# An 80-residue minibinder against a Nudix hydrolase

## How the starting design sits

We start with a mostly helical minibinder that lays a short strand alongside a strand of its target, a Nudix hydrolase domain-containing protein from the Microgenomates group. Every structure and every verdict on binding here comes from a prediction model, and none from an assay.

Here is the target: MINCTFENGHKASLKHVVVDAIVINGDKILLIKRAPHLSNGGKWAIPGGFLDRDETCERAVLRELKEETGLSGKIVELFKIIDNPKRKNEDRQNVTFVYHIKASGKIKIDPKEISGAKWFDANNLPKQEDFAFDHFEIIESFLTSHA

And here is the starting binder: GLNFSREFLEFLLGWAKEFLDMVERGIDTKEYMESPDVEIAEETFESEEELRFFLKIIKTGDAEVLKEIIRRLEEEIRKQ

Co-folded model of the target and the binder:
């Protein structure tokens, strides 16, 4: 929750806005391993981050992908918006925009954000228990929809 | 002492603990980090001293070295 006061004095508790990337090249999906000092450190996730001021969600998700992995992405579609306040394994309430992205370039990780990045076959993903947040469920939903 | 920000000290501590766990489980951390599929964006470090310290953590492969690094980092964080 973001507790804020607007310029007219009105107070509100707002959800965070998050963008997440399902990056597909061929039959492979990109996963990142969260840096150990972060929340859910050492677990697999899809790339993503907060929507900043003065950018669109599409720009934000491509920026986060580039910053975390060095990869350049192209939006294929907006796959899903997730706004459920009772999402499992979340310590914040988010509105999450999940994009399907095709990427190019060589992986170059930012160790302040991630400790690894790998292309996985969709049929040989890490175990659900090794995923951060609800990212395993998001990926499974995508794969089921795009079978 | 180490002249790093609290945020950078906590970053180093997280990595040191992760790599200690890997070494104690018998994982070859030097080979892991030097894999052709993993390249580090070294330009994100603010100084050569910061980069050198980070590289020591990921390249040592030695549990006792990592334990001493962790002790030193925890002491420096406590001083902050």
């Amino acid at each position: 929750m973001i507790n804020c006061t607007f310029e007219n004095g009105h107070k509100a508790s707002l959800k965070h806005v998050v963008v997440d990337a399902i990056v597909i090249n061929g039959d492979k999906i990109l996963l990142i391993k969260r840096a150990p000092h972060l929340s859910n450190g050492g677990k697999w996730a899809i790339p993503g981050g907060f929507l900043d001021r003065d950018e669109t969600c599409e720009r934000a998700v491509l920026r986060e992908l580039k910053e975390e992995t060095g990869l350049s992405g192209k939006i294929v579609e907006l796959f899903k918006i997730i706004d459920n306040p009772k999402r499992k394994n979340e310590d914040r309430q988010n509105v999450t925009f999940v994009y399907h992205i095709k990427a190019s370039g060589k992986i170059k990780i930012d160790p302040k954000e991630i400790s690894g990045a790998k292309w996985f076959d969709a049929n040989n993903l890490p175990k659900q228990e090794d995923f951060a947040f609800d990212h395993f469920e998001i990926i499974e939903s995508f794969l089921t929809s795009h079978a | 002492g180490l002249n790093f920000s609290r945020e950078f000290l906590e970053f180093l501590l997280g990595w040191a603990k992760e790599f200690l766990d890997m070494v104690e489980r018998g994982i070859d951390t030097k080979e892991y980090m030097e894999s052709p599929d993993v390249e580090i964006a070294e330009e994100t470090f603010e100084s050569e001293e910061e980069l050198r310290f980070f590289l020591k953590i990921i390249k040592t492969g030695d549990a006792e070295v990592l334990k001493e690094i962790i002790r030193r980092l925890e002491e420096e964080i406590r001083k902050q």

The binder's V38 to A41 run along the target's K108 and I109, pairing backbone to backbone with I109. Binder E39 and E43 form salt bridges with target K106 and K108. Just past the target's strand comes a loop bearing P111, where the binder's F11, W15, I40, F45 and F54 gather. The binder's first helix also reaches a second target loop, at P36 and H37.

Each round mutates the best design so far, which we call the reference, and is judged against it.

## Around the target's P111

Round one is W15Q, in the binder's first helix. It comes out behind in the prediction. The tryptophan lies against target P36, P111 and S115 and donates a hydrogen bond to the P111 backbone; with glutamine, the model cannot place the binder reliably. Glutamine can donate too, so what is missing is probably the broad aromatic face that prolines stack well against.

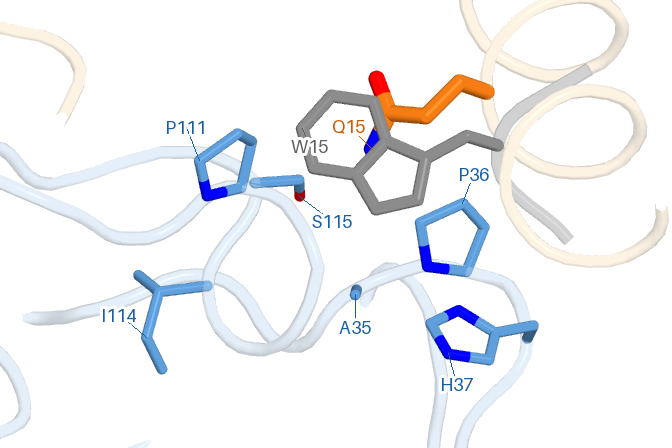
W15Q near target P36, P111 and S115, with the old side chain gray, the new one orange and target residues blue, as in all the close-ups. These views use one predicted model apiece and draw its polar contacts as dashes; only those that persist from model to model count as bonds in the text.

Round two combines I40V, in the strand, with T44V, in the loop after it. The predicted effect is neutral. V40 still touches target I109 and P111. Position 44 shifts from target D110 to P111 and keeps its backbone hydrogen bond to K112, while binder E39 loses its salt bridge to K106. Together, the valines seem adequate substitutes.

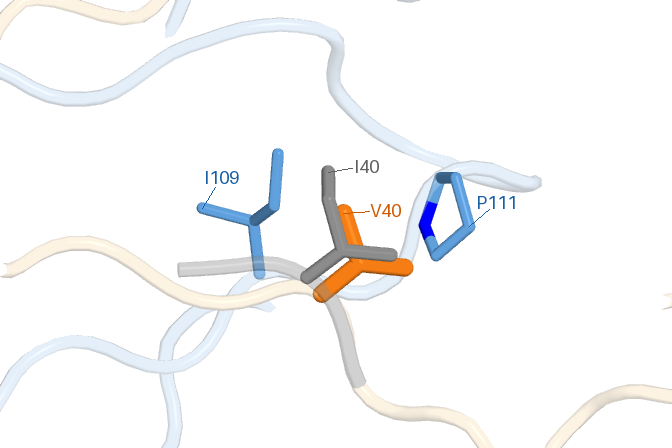
I40V beside target I109 and P111.

Now take T44D. The modelled interaction gets weaker, and no convincing pose emerges. The threonine rests against target D110, so an aspartate would put negative charge next to negative charge. Repulsion is the likely explanation, given that uncharged valine is tolerated.

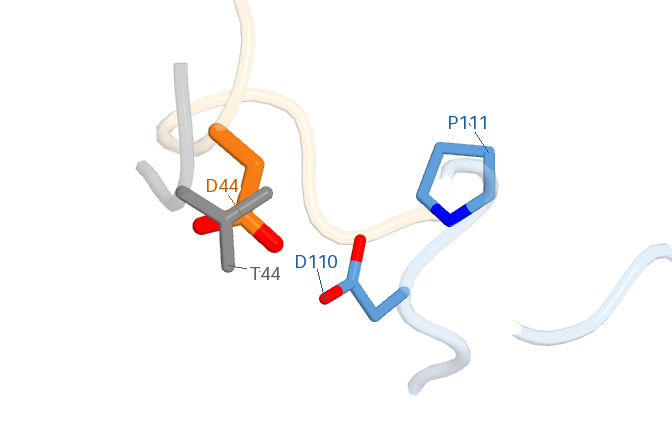
T44D with target D110 and P111.

## The strand and its surroundings

With E39S, the binder is about as likely to bind as before, by the model. Serine gives up the salt bridge to target K106 and the contact with K108, but its backbone pairs with I107 as well as I109. Binder F8 also leaves target K112. Backbone pairing may matter more here than charge.

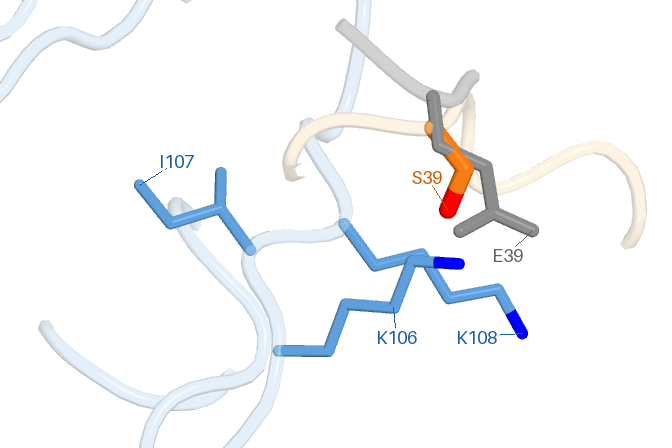
E39S alongside target K106, I107 and K108.

Next is F54W, in the third helix, and the calculation has no preference. Either ring sits against target P111, and binder T44 picks up a hydrogen bond to target D110. There appears to be room for a larger aromatic, but no reward for it.

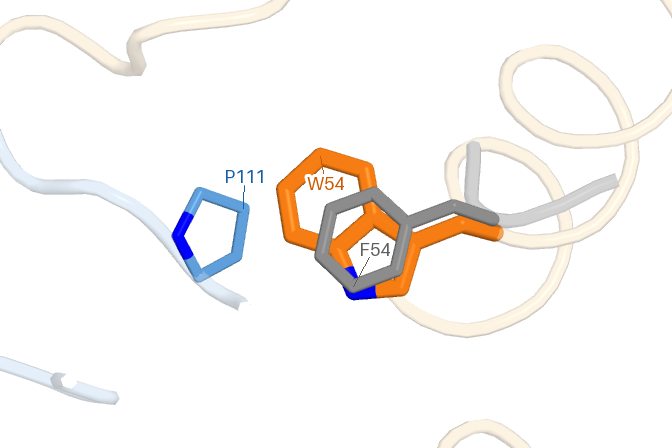
F54W next to target P111.

Round six pairs E18Q and Y32N, in the first and second helices. They come out level with the reference in the prediction. Q18 stays on target P36 and adds a hydrogen bond to S115. Y32 only grazes target K33 and S115, and N32 grazes just S115. Binder F8 again loses target K112. Neither the charge at 18 nor the ring at 32 looks essential in this design.

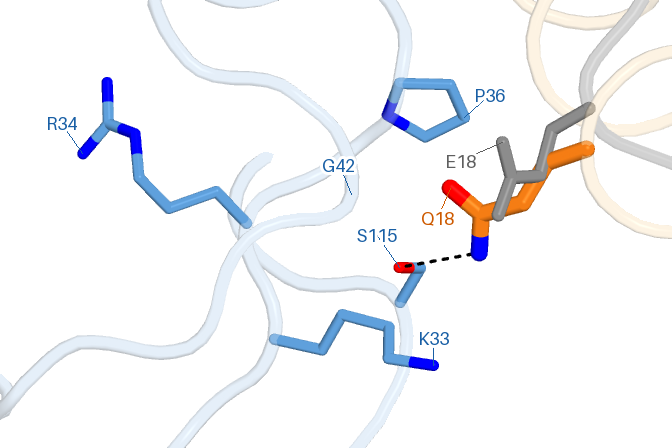
E18Q among target K33, P36 and S115.

A41F, just past the binder's strand, is disfavored by the calculation. Alanine tucks against target K108 while its backbone hydrogen-bonds to I109. With phenylalanine the model has no dependable pose, plausibly because a bulky ring cannot fit where the backbones come so close.

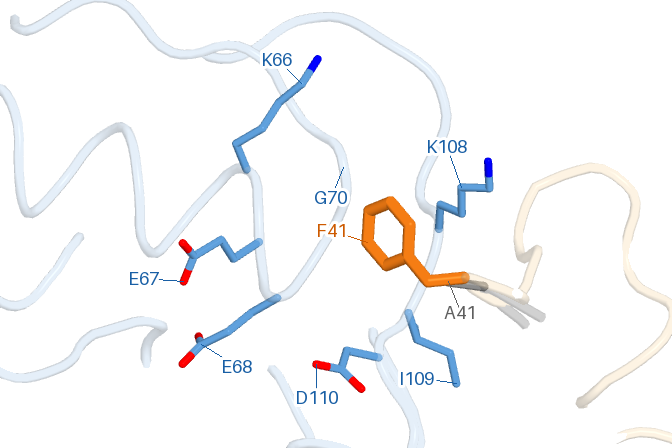
A41F with target K108, I109 and D110, and K66 to E68 nearby.

## The first helix and the loop before the strand

In round eight we have F11M, and the modelled interaction gets stronger. Methionine meets the same target residues as phenylalanine, H37, P111 and K112, while binder F8 comes off K112. The contacts do not explain the gain, though a flexible hydrophobic chain may fit between the target loops more easily than a rigid ring. M11 joins the reference.

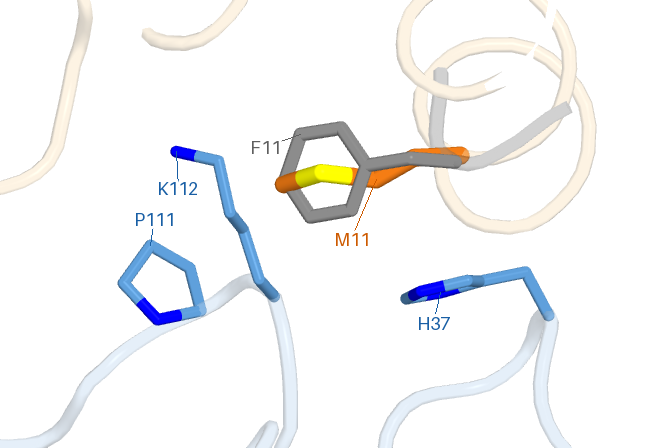
F11M amid target H37, P111 and K112.

Then comes P36L, at the binder's own proline in the loop before its strand. The predicted effect is positive. Proline only brushes target K106, whereas leucine lightly touches W44 and S115 to A117. Binder E18 gains a salt bridge to target K33, and binder Y32 moves its hydrogen bond from S115 to K33. Since leucine's own contacts are faint, the benefit may come from the loop settling differently. We keep L36 along with M11.

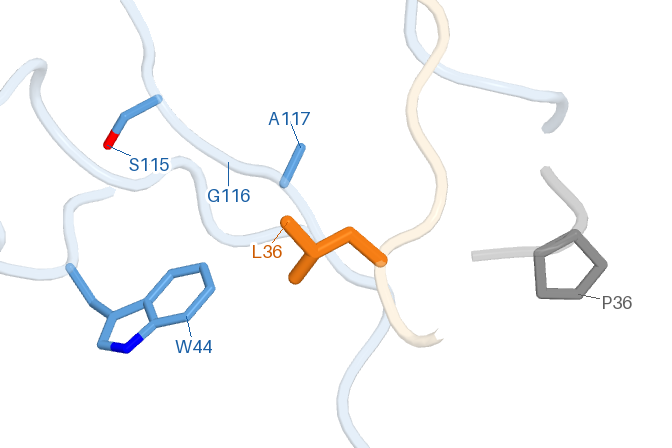
P36L near target W44 and S115 to A117, with the old binder laid onto the new pose.

At the same position, L36N makes the design less likely to bind, by the model. Asparagine drifts from target W44 to skim A117 and K118, and the bridge from binder E18 to target K33 disappears. Asparagine also frees the backbone from proline's ring, so freedom alone seems insufficient; leucine's hydrophobic side chain probably helps position the loop.

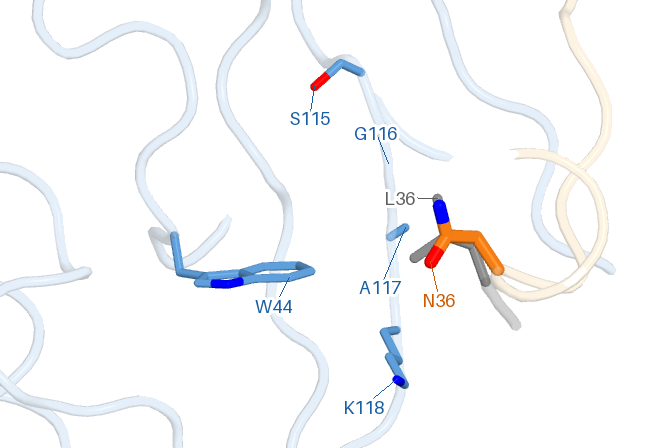
L36N with target W44 and S115 to K118.

## The strand and the loop after it

Round eleven is E39D, which comes out far behind in the prediction. In the current reference, the glutamate touches target K106 and its backbone pairs with I107 and I109. Aspartate has the same charge, yet yields no trustworthy pose. Shortness alone is an unlikely cause, since serine was tolerated earlier. More likely, aspartate suits a strand poorly and holds its charge too near the paired backbones.

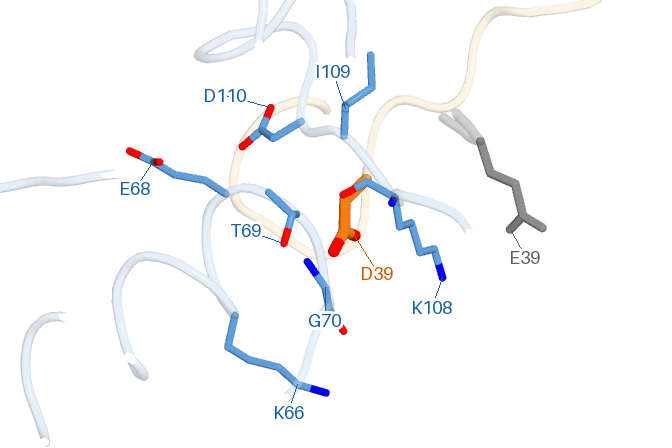
E39D laid onto the earlier design's pose, with target K108 to D110, K66 and E68.

For T44S, the modelled interaction is essentially unchanged. Threonine's contact with target D110 goes, and serine makes a backbone hydrogen bond to K112. Threonine, valine and serine all pass here, which suggests that a small, uncharged side chain is enough.

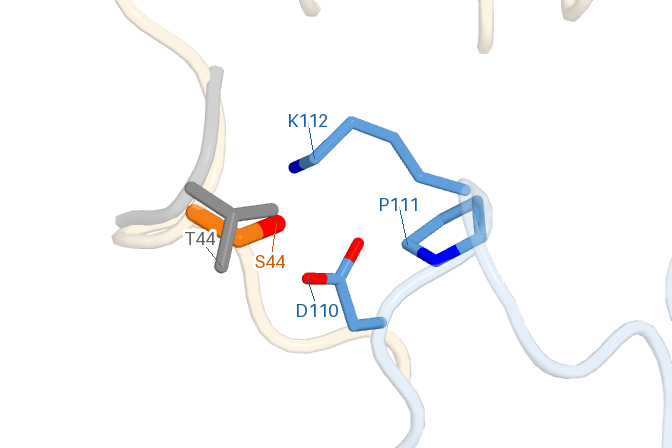
T44S beside target D110, P111 and K112.

One residue along, F45K is strongly disfavored by the calculation. The phenylalanine helps enclose target P111, and with lysine the model finds no arrangement it is sure of. We can infer that a charge is a poor replacement in this hydrophobic cluster, and it may also unsettle the binder's own fold.

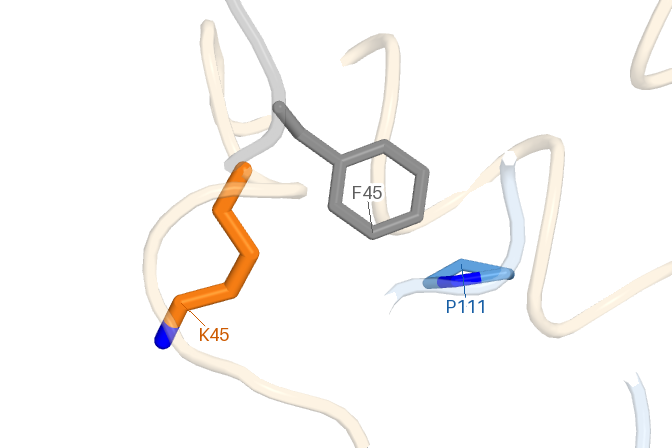
F45K next to target P111.

With E43L, the predicted effect is sharply negative. Glutamate forms a salt bridge with target K108, while leucine makes no lasting contact with the target. This charge pair appears to matter much more than the one E39 originally made, perhaps because it secures the end of the paired strands.

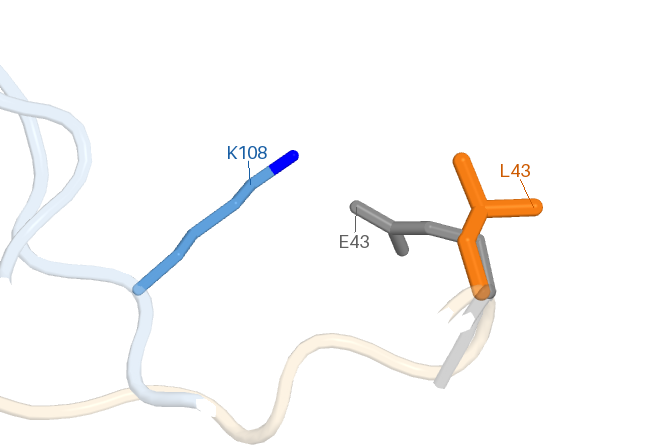
E43L beside target K108.

## The first helix and the strand together

Round fifteen brings W15Y and E39V, and the pair is favored by the calculation. Tyrosine keeps tryptophan's contacts with target P36, P111 and S115, and the hydrogen bond to the P111 backbone, and also reaches A35. Valine drops the contact with target K106 but preserves the pairing with I107 and I109. An aromatic donor and a good strand former both make chemical sense, and we cannot divide the credit. Both enter the reference.

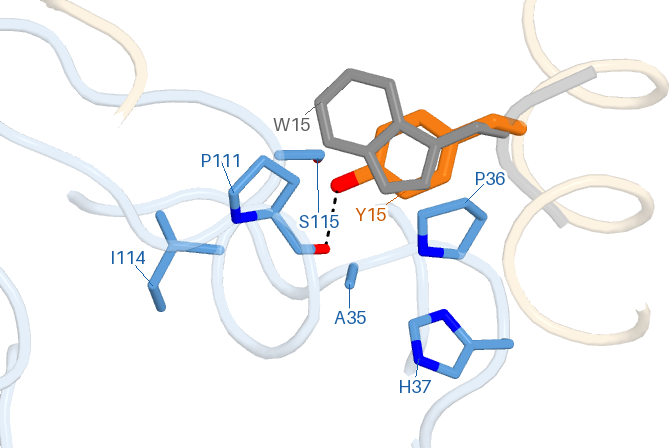
W15Y among target A35, P36, P111 and S115.

Now consider G14A, in the first helix, together with V39E. By the model, this design is no more or less likely to bind. Alanine settles against target P36 and H37, where glycine hardly reached P36. E39 pairs just as valine does, and binder V38 gains a contact with target I107. Valine may be dispensable, or alanine may offset its loss. The reference keeps G14 and V39.

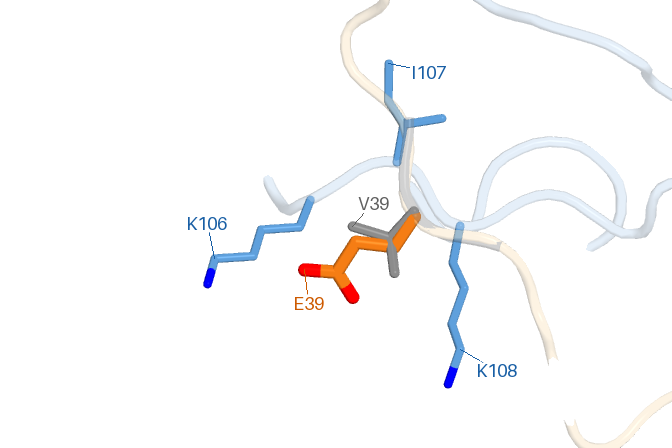
V39E alongside target K106, I107 and K108.

With E18D, the modelled interaction gets much weaker. The pose changes: E18 lies on target P36, but D18 ends up against P111, forming a salt bridge with K112 while sitting close to the like charge of D110. Since glutamine was tolerated earlier, alongside Y32N, reach or helix preference probably matters more than charge, and aspartate offers less of both.

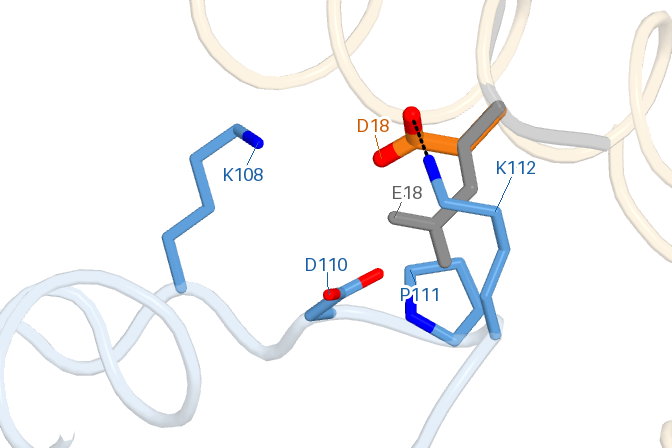
E18D with target D110, P111 and K112, the old binder laid onto the new pose.

## What this target wants

The best design is the one from round fifteen, carrying F11M, W15Y, P36L and E39V. It comes out far ahead of the start in the prediction, and the model is confident of its interface.

Its sequence is: GLNFSREFLEMLLGYAKEFLDMVERGIDTKEYMESLDVVIAEETFESEEELRFFLKIIKTGDAEVLKEIIRRLEEEIRKQ

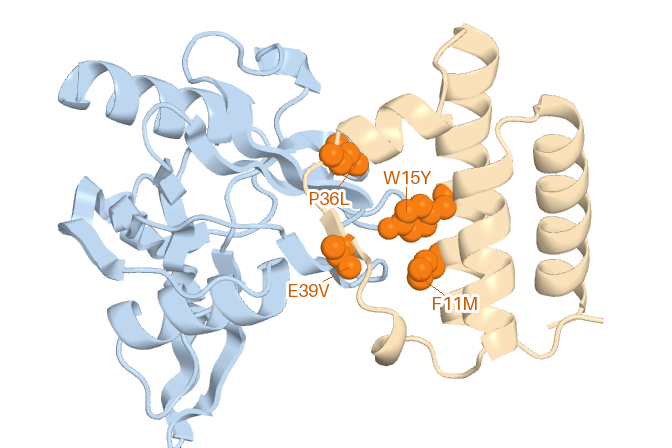
The whole final complex, with the target pale blue, the binder pale orange and side chains that differ from the start as orange spheres.

The predictions favor a hydrophobic enclosure around target P111. On the binder, that means methionine over phenylalanine at 11, an aromatic hydrogen-bond donor at 15, an aliphatic residue at 40, and aromatic rings at 45 and 54. Glutamate or glutamine at 18 covers target P36.

They also favor backbone pairing with target I107 and I109, through binder 39 and 41. Position 39 accepts valine, glutamate or serine, and 41 does better small. In the best design, binder D37 extends the pairing to target A117 and contacts K118 and W119, while binder Y32 hydrogen-bonds to target K33. Leucine is the preferred residue tried at binder 36. After the strand, the calculation favors glutamate at 43 for target K108, and something small and uncharged at 44, beside target D110.

What the predictions disfavor on the binder is aspartate at 18, 39 or 44, glutamine at 15, asparagine in place of leucine at 36, a bulky ring at 41, lysine at 45, and trading the salt bridge at 43 for a hydrophobic side chain.